User: I have an 85-residue minibinder for the bacterial serine/threonine-protein kinase HipA.

Target: MRAMEIYYKGMLAGTLKEIHRTQYVFRYDDIYFNDSNKPAISLTLPKNQQEYSSPYLFPVFFNMLSEGVNRTLQCTHLRIDEDDHFGLLAATAQYDTIGALTVKPMVDG

Starting design: GPILLASEFVDSGDKQYKVELYKKDDEYFELVVKDENGNVVESFKIRIDNRPYIDYTLESLFKALPDDNAKEMVDEYKEIIKEAQ

Structure prediction before any mutation:
Amino acid sequence: MRAMEIYYKGMLAGTLKEIHRTQYVFRYDDIYFNDSNKPAISLTLPKNQQEYSSPYLFPVFFNMLSEGVNRTLQCTHLRIDEDDHFGLLAATAQYDTIGALTVKPMVDG
Amino acid sequence: GPILLASEFVDSGDKQYKVELYKKDDEYFELVVKDENGNVVESFKIRIDNRPYIDYTLESLFKALPDDNAKEMVDEYKEIIKEAQ
Repeated sequence: MRAMEIYYKGMLAGTLKEIHRTQYVFRYDDIYFNDSNKPAISLTLPKNQQEYSSPYLFPVFFNMLSEGVNRTLQCTHLRIDEDDHFGLLAATAQYDTIGALTVKPMVDG
Repeated sequence: GPILLASEFVDSGDKQYKVELYKKDDEYFELVVKDENGNVVESFKIRIDNRPYIDYTLESLFKALPDDNAKEMVDEYKEIIKEAQ
């Protein structure tokens, strides 16, 4: 299992977990979820529900990944499998992202 | 350039969105959600050869926009994508 924190405009919004390659869970942070002034991170993940589960990486995160030649170059340089969408997201979306979302990988102790 | 394939207005409570479907290029469709002022609120790129992910993305978006016609819109967009693949 791998996990990362998801930040919206620098505020902790939730946690994305990869249980395995076909099971993803996103859970809004309790404070972020209960603050009616903080928006959903995506139209596909409304705040009428705190936790989401999917066999696919959620579309909002998939859209943060590079495309085409740039993605291939990133995977080669980082030694990450091109099918490892979670790993690529963790390695490339901690900074320098387009839009409001950034990520912070979590390390189990 | 991108080719507009479909456009529908979606009522979500007090707000209205416009959901546009594009064939972006030979590799991607793009689903673009616009607000009432025409500003892009969110977009989703979708690989044209990944059918389960296309279906998942459409269903996720339209389920989250509680329009009475959401189910019919999903079915329509799926059919349009099938024709354009």

How does it sit?

Advisor: It uses its strands and first helix. On the strands, binder Val33, Val41 and Glu42 meet target Leu43, binder Phe44 rests on target Thr44 and Pro59, and the neighbouring backbone hydrogen-bonds to target Asn63. Binder Lys24 and Lys45 form salt bridges with target Glu67. The helix runs from target Tyr56 past Pro59 to Thr44 and Pro46. All structures and outcomes here are computed, so they are plausible but unmeasured.

User: Does the binder attach better after F44H?

Advisor: No, it is predicted to attach less well. Histidine on this strand keeps target Pro59 and hydrogen-bonds to target Asn63, but leaves target Thr44, while binder Lys45 loses some contacts. The new bond apparently cannot make up for phenylalanine's nonpolar packing.

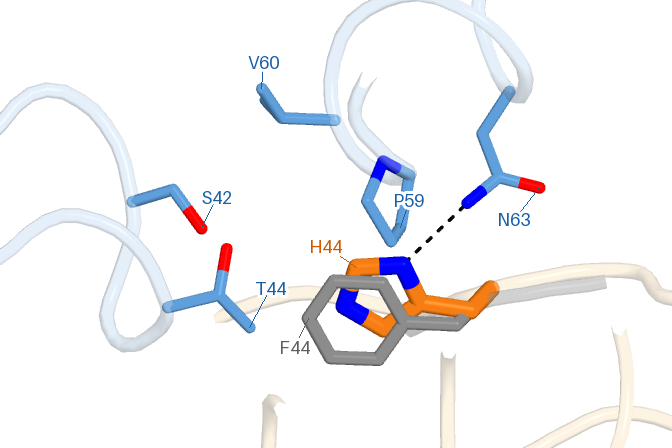
F44H, with the old side chain gray, the new one orange, and target Thr44, Pro59 and Asn63 among the blue residues. Each close-up shows one of several predicted models, with close polar atoms joined by dashes; only those that persist from model to model count as bonds in the text.

User: Is complex formation favoured or disfavoured by E42L?

Advisor: Strongly disfavoured, in the model. Binder Glu42 hydrogen-bonds to target Ser42 and the backbone of target Leu43. Leucine's side chain can do neither, which may be the cause, but this candidate yields no reliable bound structure to inspect.

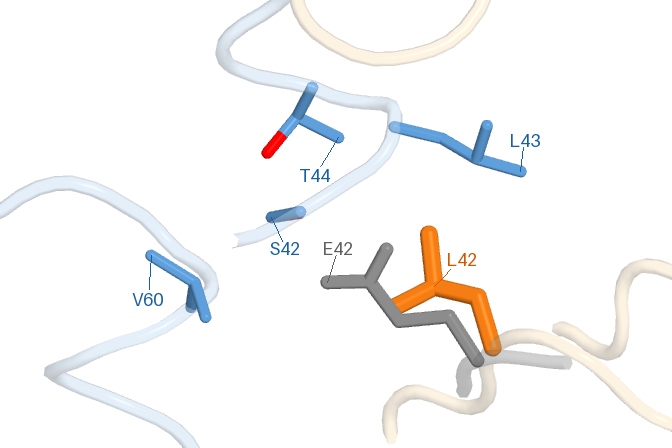
E42L beside target Ser42, Leu43 and Thr44.

User: What happens to affinity with A64Q?

Advisor: Predicted affinity holds steady. Glutamine lies against target Thr44 and Pro46 just as alanine does, so a longer, polar side chain seems to add nothing at this helix position. Alanine stays.

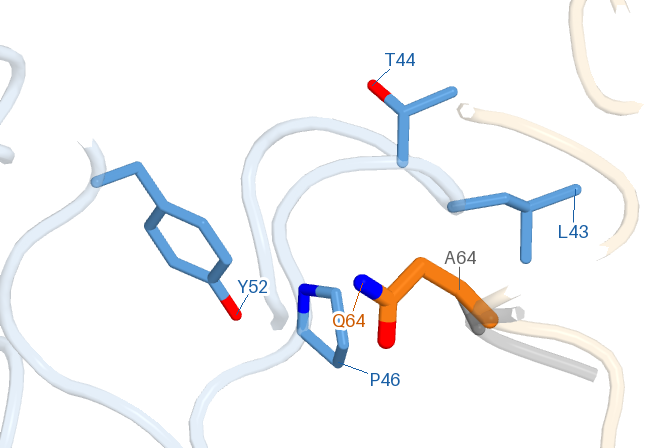
A64Q near target Leu43, Thr44 and Pro46.

User: Is A64G bad news for binding?

Advisor: No, the prediction is good news, and this candidate becomes the best design so far. Glycine gives up alanine's packing and only grazes target Leu43 and Pro46, but binder Leu65 now reaches target Leu43. Removing the methyl group may let the end of the helix settle against this target loop.

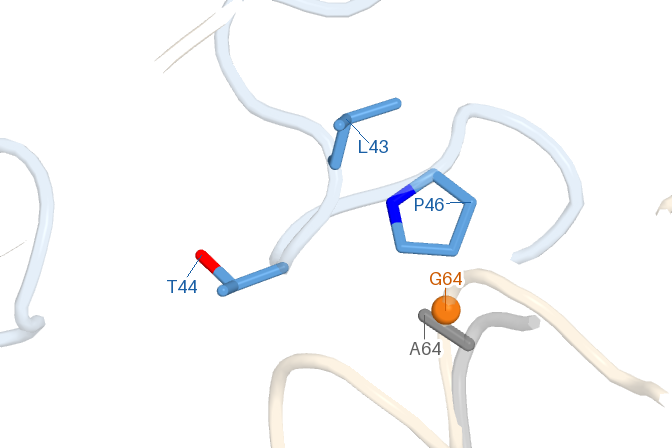
A64G facing target Leu43, Thr44 and Pro46.

User: On that design, is V33M likely to be harmful?

Advisor: Yes, it is expected to harm binding. Methionine touches target Leu43, as valine does, but binder Val41 on the next strand loses its contact with that leucine. The longer side chain may crowd the spot.

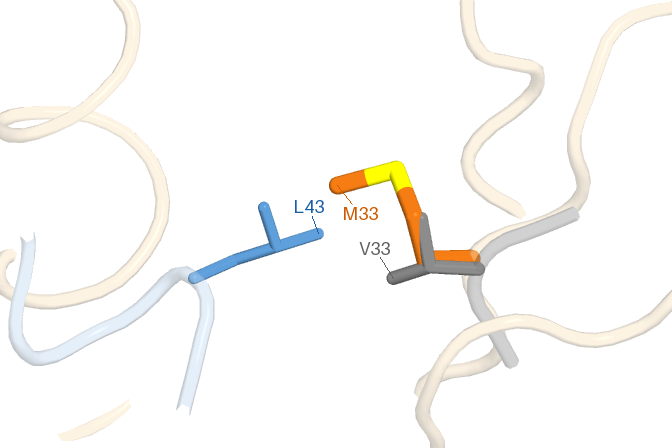
V33M next to target Leu43.

User: Does the binder attach better with E42Q?

Advisor: No, modelled attachment is weaker. Glutamine preserves the hydrogen bonds to target Ser42 and the Leu43 backbone, although binder Val41 loses touch with target Leu43. Both replacements here remove a negative charge, which suggests that the carboxylate, a stronger hydrogen-bond acceptor than an amide, matters.

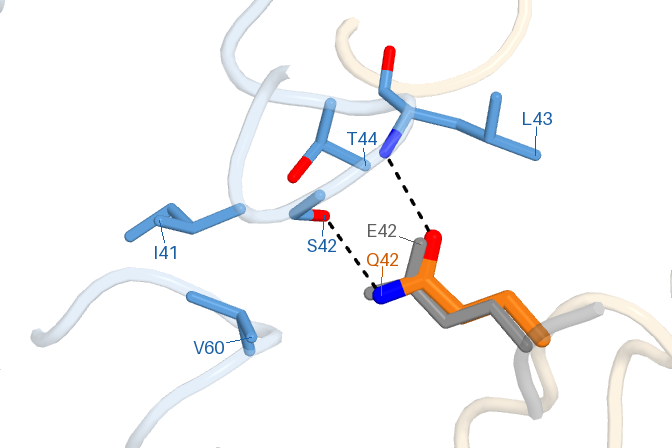
E42Q with target Ser42, Leu43 and Thr44.

User: Does P52I favour or disfavour the complex?

Advisor: It is predicted to favour it, and joins A64G in the best design so far. Binder Pro52 by now only brushes target Tyr56, whereas isoleucine sits against it, and a nonpolar side chain plausibly suits that aromatic ring. Along the helix, binder Tyr53 gains packing with target Leu57, and binder Tyr56 shifts its packing from target Ser54 to Phe58.

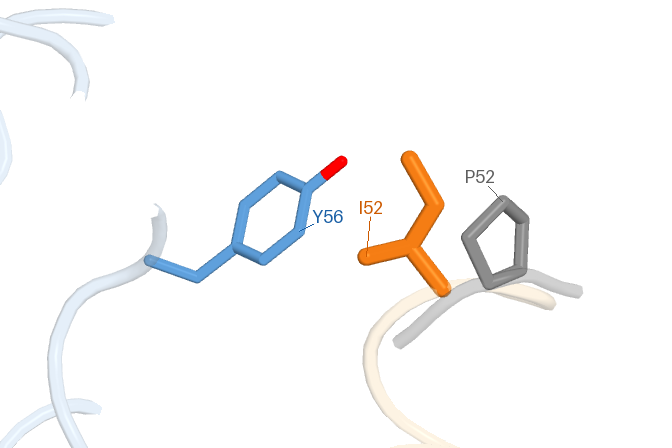
P52I beside target Tyr56.

User: What does S60L do to affinity?

Advisor: Computed affinity falls sharply. Binder Ser60, in the helix, rests on target Thr44, and leucine also reaches target Pro59. However, the backbone hydrogen bond from binder Ser43 to target Asn63 disappears, as does the contact of binder Tyr56 with target Phe58. The added bulk probably disturbs how the binder is seated.

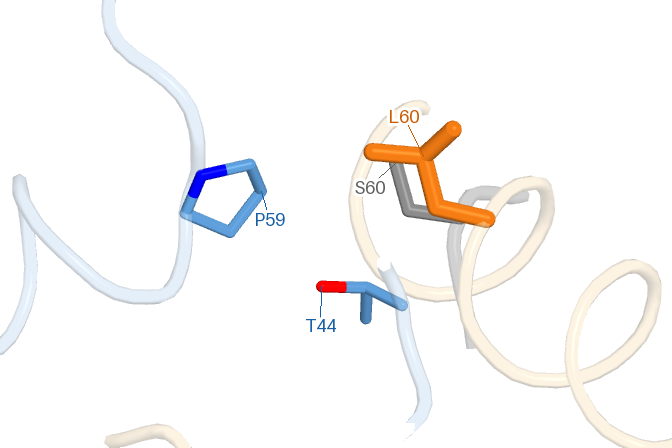
S60L with target Thr44 and Pro59.

User: Is K45R bad news for the interaction?

Advisor: It is predicted to be neither good nor bad, so lysine stays. In the best design so far, this strand position holds target Asn63 only through its backbone. Arginine makes the same hydrogen bond and keeps the positive charge.

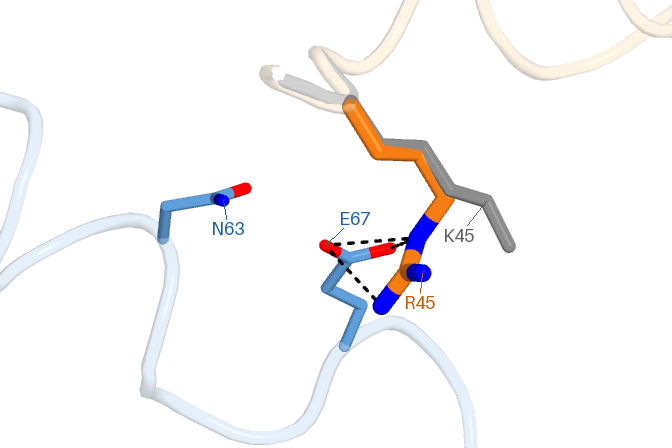
K45R near target Asn63 and Glu67.

User: Is Y56H likely to hurt binding?

Advisor: No, it is modelled as neutral and is not carried forward. Like the binder's tyrosine, histidine hydrogen-bonds to target Ser54 and lies against target Tyr56 and Pro59. It loses target Phe58 but adds a hydrogen bond to the backbone of target Leu57, and these changes may cancel.

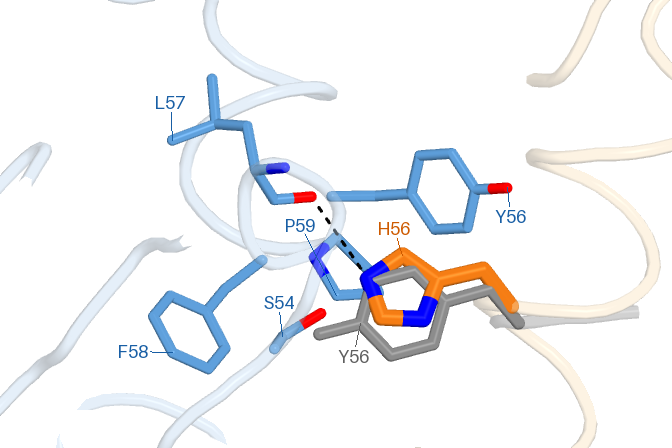
Y56H among target Ser54, Tyr56, Leu57, Phe58 and Pro59.

User: Does Y53M make the binder attach better?

Advisor: No, predicted attachment is about as before, and tyrosine stays. Binder Tyr53 hydrogen-bonds to the backbone of target Leu57 and presses against target Leu57 and Phe62. Methionine lacks that bond but covers target Pro59 and Phe62, so nonpolar reach appears to be enough.

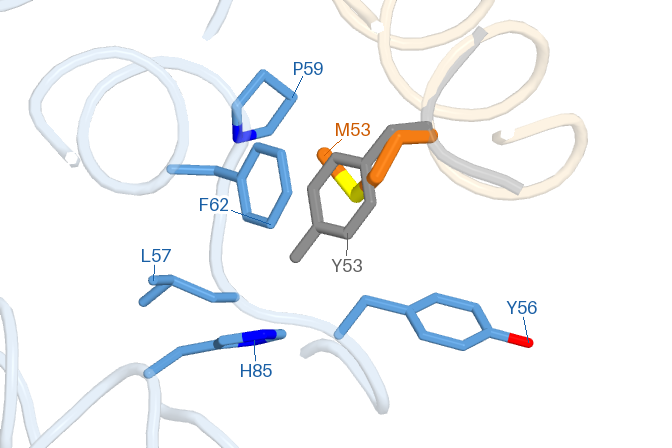
Y53M facing target Leu57, Pro59 and Phe62.

User: Is complex formation favoured or disfavoured by S60V?

Advisor: Disfavoured, according to the prediction. Valine keeps serine's contact with target Thr44 and adds target Pro59, but binder Tyr53 and Tyr56 lose packing with target Leu57 and Phe58, respectively. As with leucine, more contact locally seems to cost fit elsewhere.

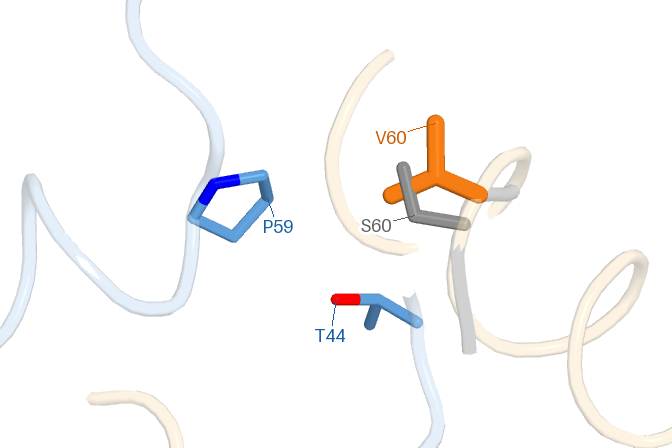
S60V beside target Thr44 and Pro59.

User: What happens to affinity when V33F is introduced?

Advisor: Modelled affinity drops a long way. Phenylalanine still meets target Leu43, while binder Tyr53 loses its packing with target Leu57. Taken with methionine, this suggests that the strand position has little room beyond valine, even for a hydrophobic group.

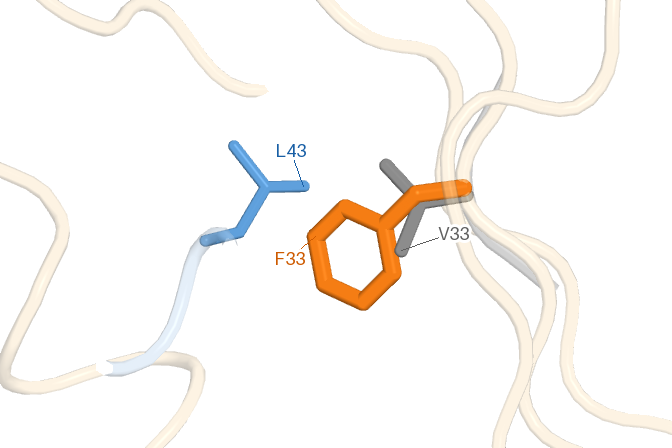
V33F with target Leu43.

User: Is S60T bad news for binding?

Advisor: Yes, binding is predicted to weaken. Threonine retains both serine's hydroxyl and its contact with target Thr44, so the contacts do not explain the loss. Given leucine and valine, even one extra methyl group may be too much.

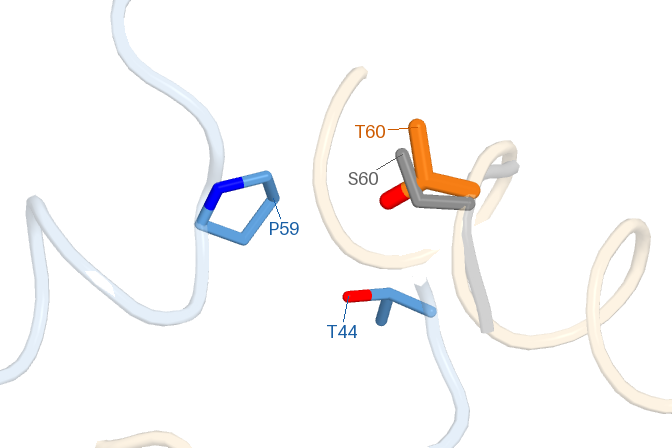
S60T near target Thr44 and Pro59.

User: Is T57M likely to be harmful?

Advisor: Yes, it is expected to be very harmful. Binder Thr57 leans from the helix onto target Pro59. Methionine does too, but binder Tyr53 no longer packs against target Leu57, perhaps because the longer side chain nudges the helix away.

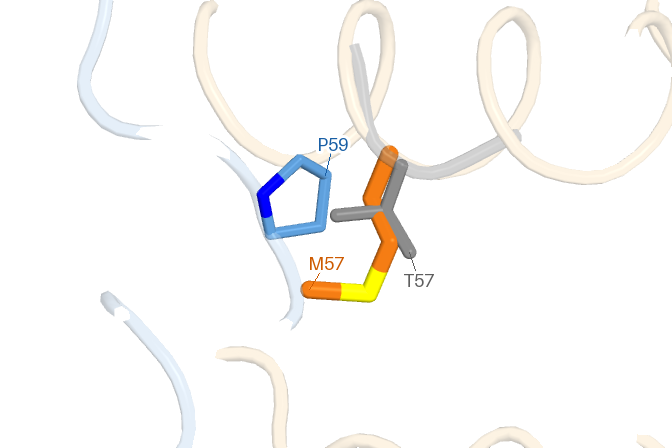
T57M facing target Pro59.

User: Does the binder attach better after T57I?

Advisor: No, it attaches far less well in the model. Again the contact with target Pro59 survives and binder Tyr53 loses packing with target Leu57. Isoleucine branches like threonine, but both replacements are larger and lack its hydroxyl, so either size or polarity could be responsible.

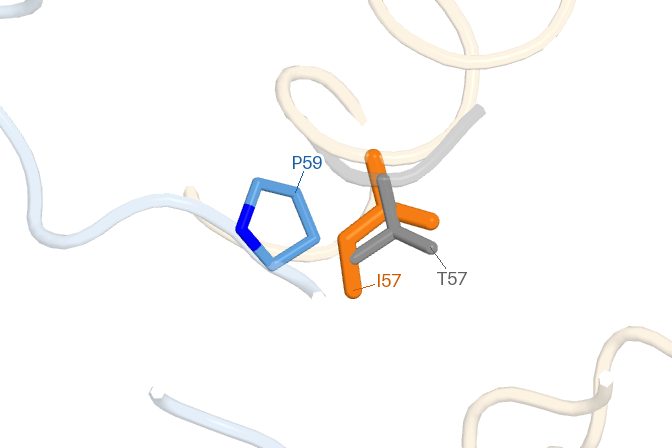
T57I beside target Pro59.

User: Does Y53A favour or disfavour the complex?

Advisor: It is predicted to disfavour it heavily. Alanine touches only target Tyr56, giving up target Leu57 and Phe62. Binder Tyr56 also loses its hydrogen bond to target Ser54, and binder Phe44 its contact with target Asn63. Since methionine is tolerated, the likely need is a side chain long enough to reach target Phe62.

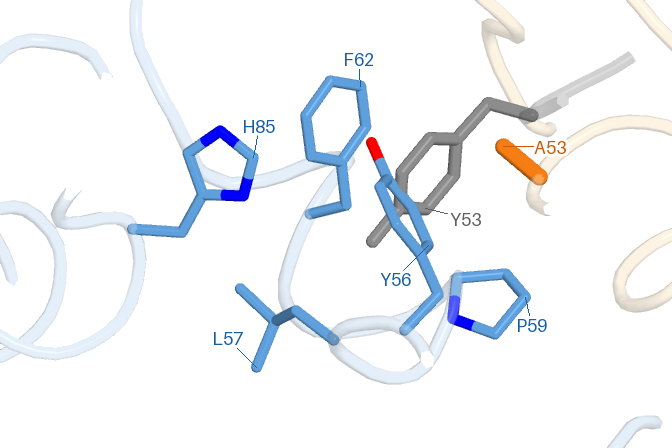
Y53A among target Tyr56, Leu57, Pro59 and Phe62.

User: What does G64S do to affinity?

Advisor: Predicted affinity falls. Where glycine makes only glancing contact, serine meets target Thr44 and Pro46 and hydrogen-bonds to the backbone of that threonine. Those gains do not explain the result, but with alanine also behind glycine, and glutamine level with alanine, this position seems best without a side chain.

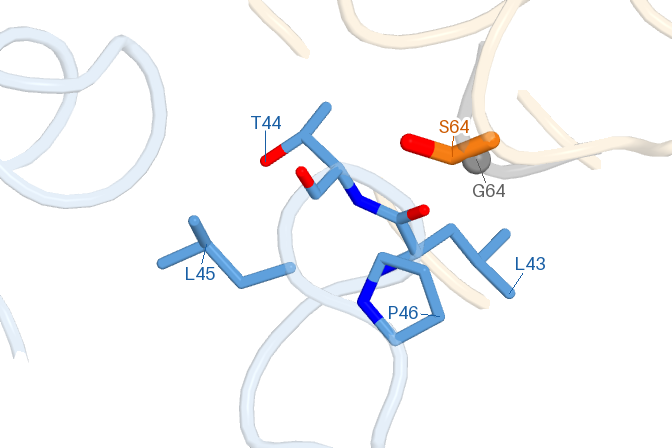
G64S next to target Leu43, Thr44 and Pro46.

User: Which design is best overall?

Advisor: The candidate carrying A64G and P52I. It is predicted to bind far better than the starting design, with a confidently modelled interface.

Final design: GPILLASEFVDSGDKQYKVELYKKDDEYFELVVKDENGNVVESFKIRIDNRIYIDYTLESLFKGLPDDNAKEMVDEYKEIIKEAQ

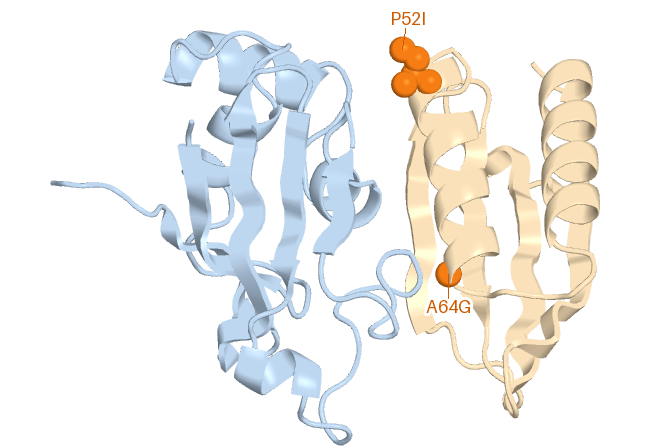
The final complex, with the target pale blue, the binder pale orange, and the P52I and A64G replacements as orange spheres.

User: What does this target want from a binder?

Advisor: The predictions favour substantial side chains over the target's stretch from Ser54 to Phe62: isoleucine at binder position 52, tyrosine or methionine at 53, and a hydrogen-bonding ring, tyrosine or histidine, at 56. On the binder's strands, they favour charged Glu42 against target Ser42 and Leu43, nonpolar Phe44 over target Thr44 and Pro59, and backbone hydrogen bonds from binder positions 43 and 45 to target Asn63.

Elsewhere they favour small binder residues: Val33 at target Leu43, Thr57 at target Pro59, Ser60 at target Thr44, and Gly64 near target Pro46. They argue against enlarging these four, even when that adds contacts, and against neutralising binder Glu42, putting histidine in place of binder Phe44, or trimming binder Tyr53 to alanine.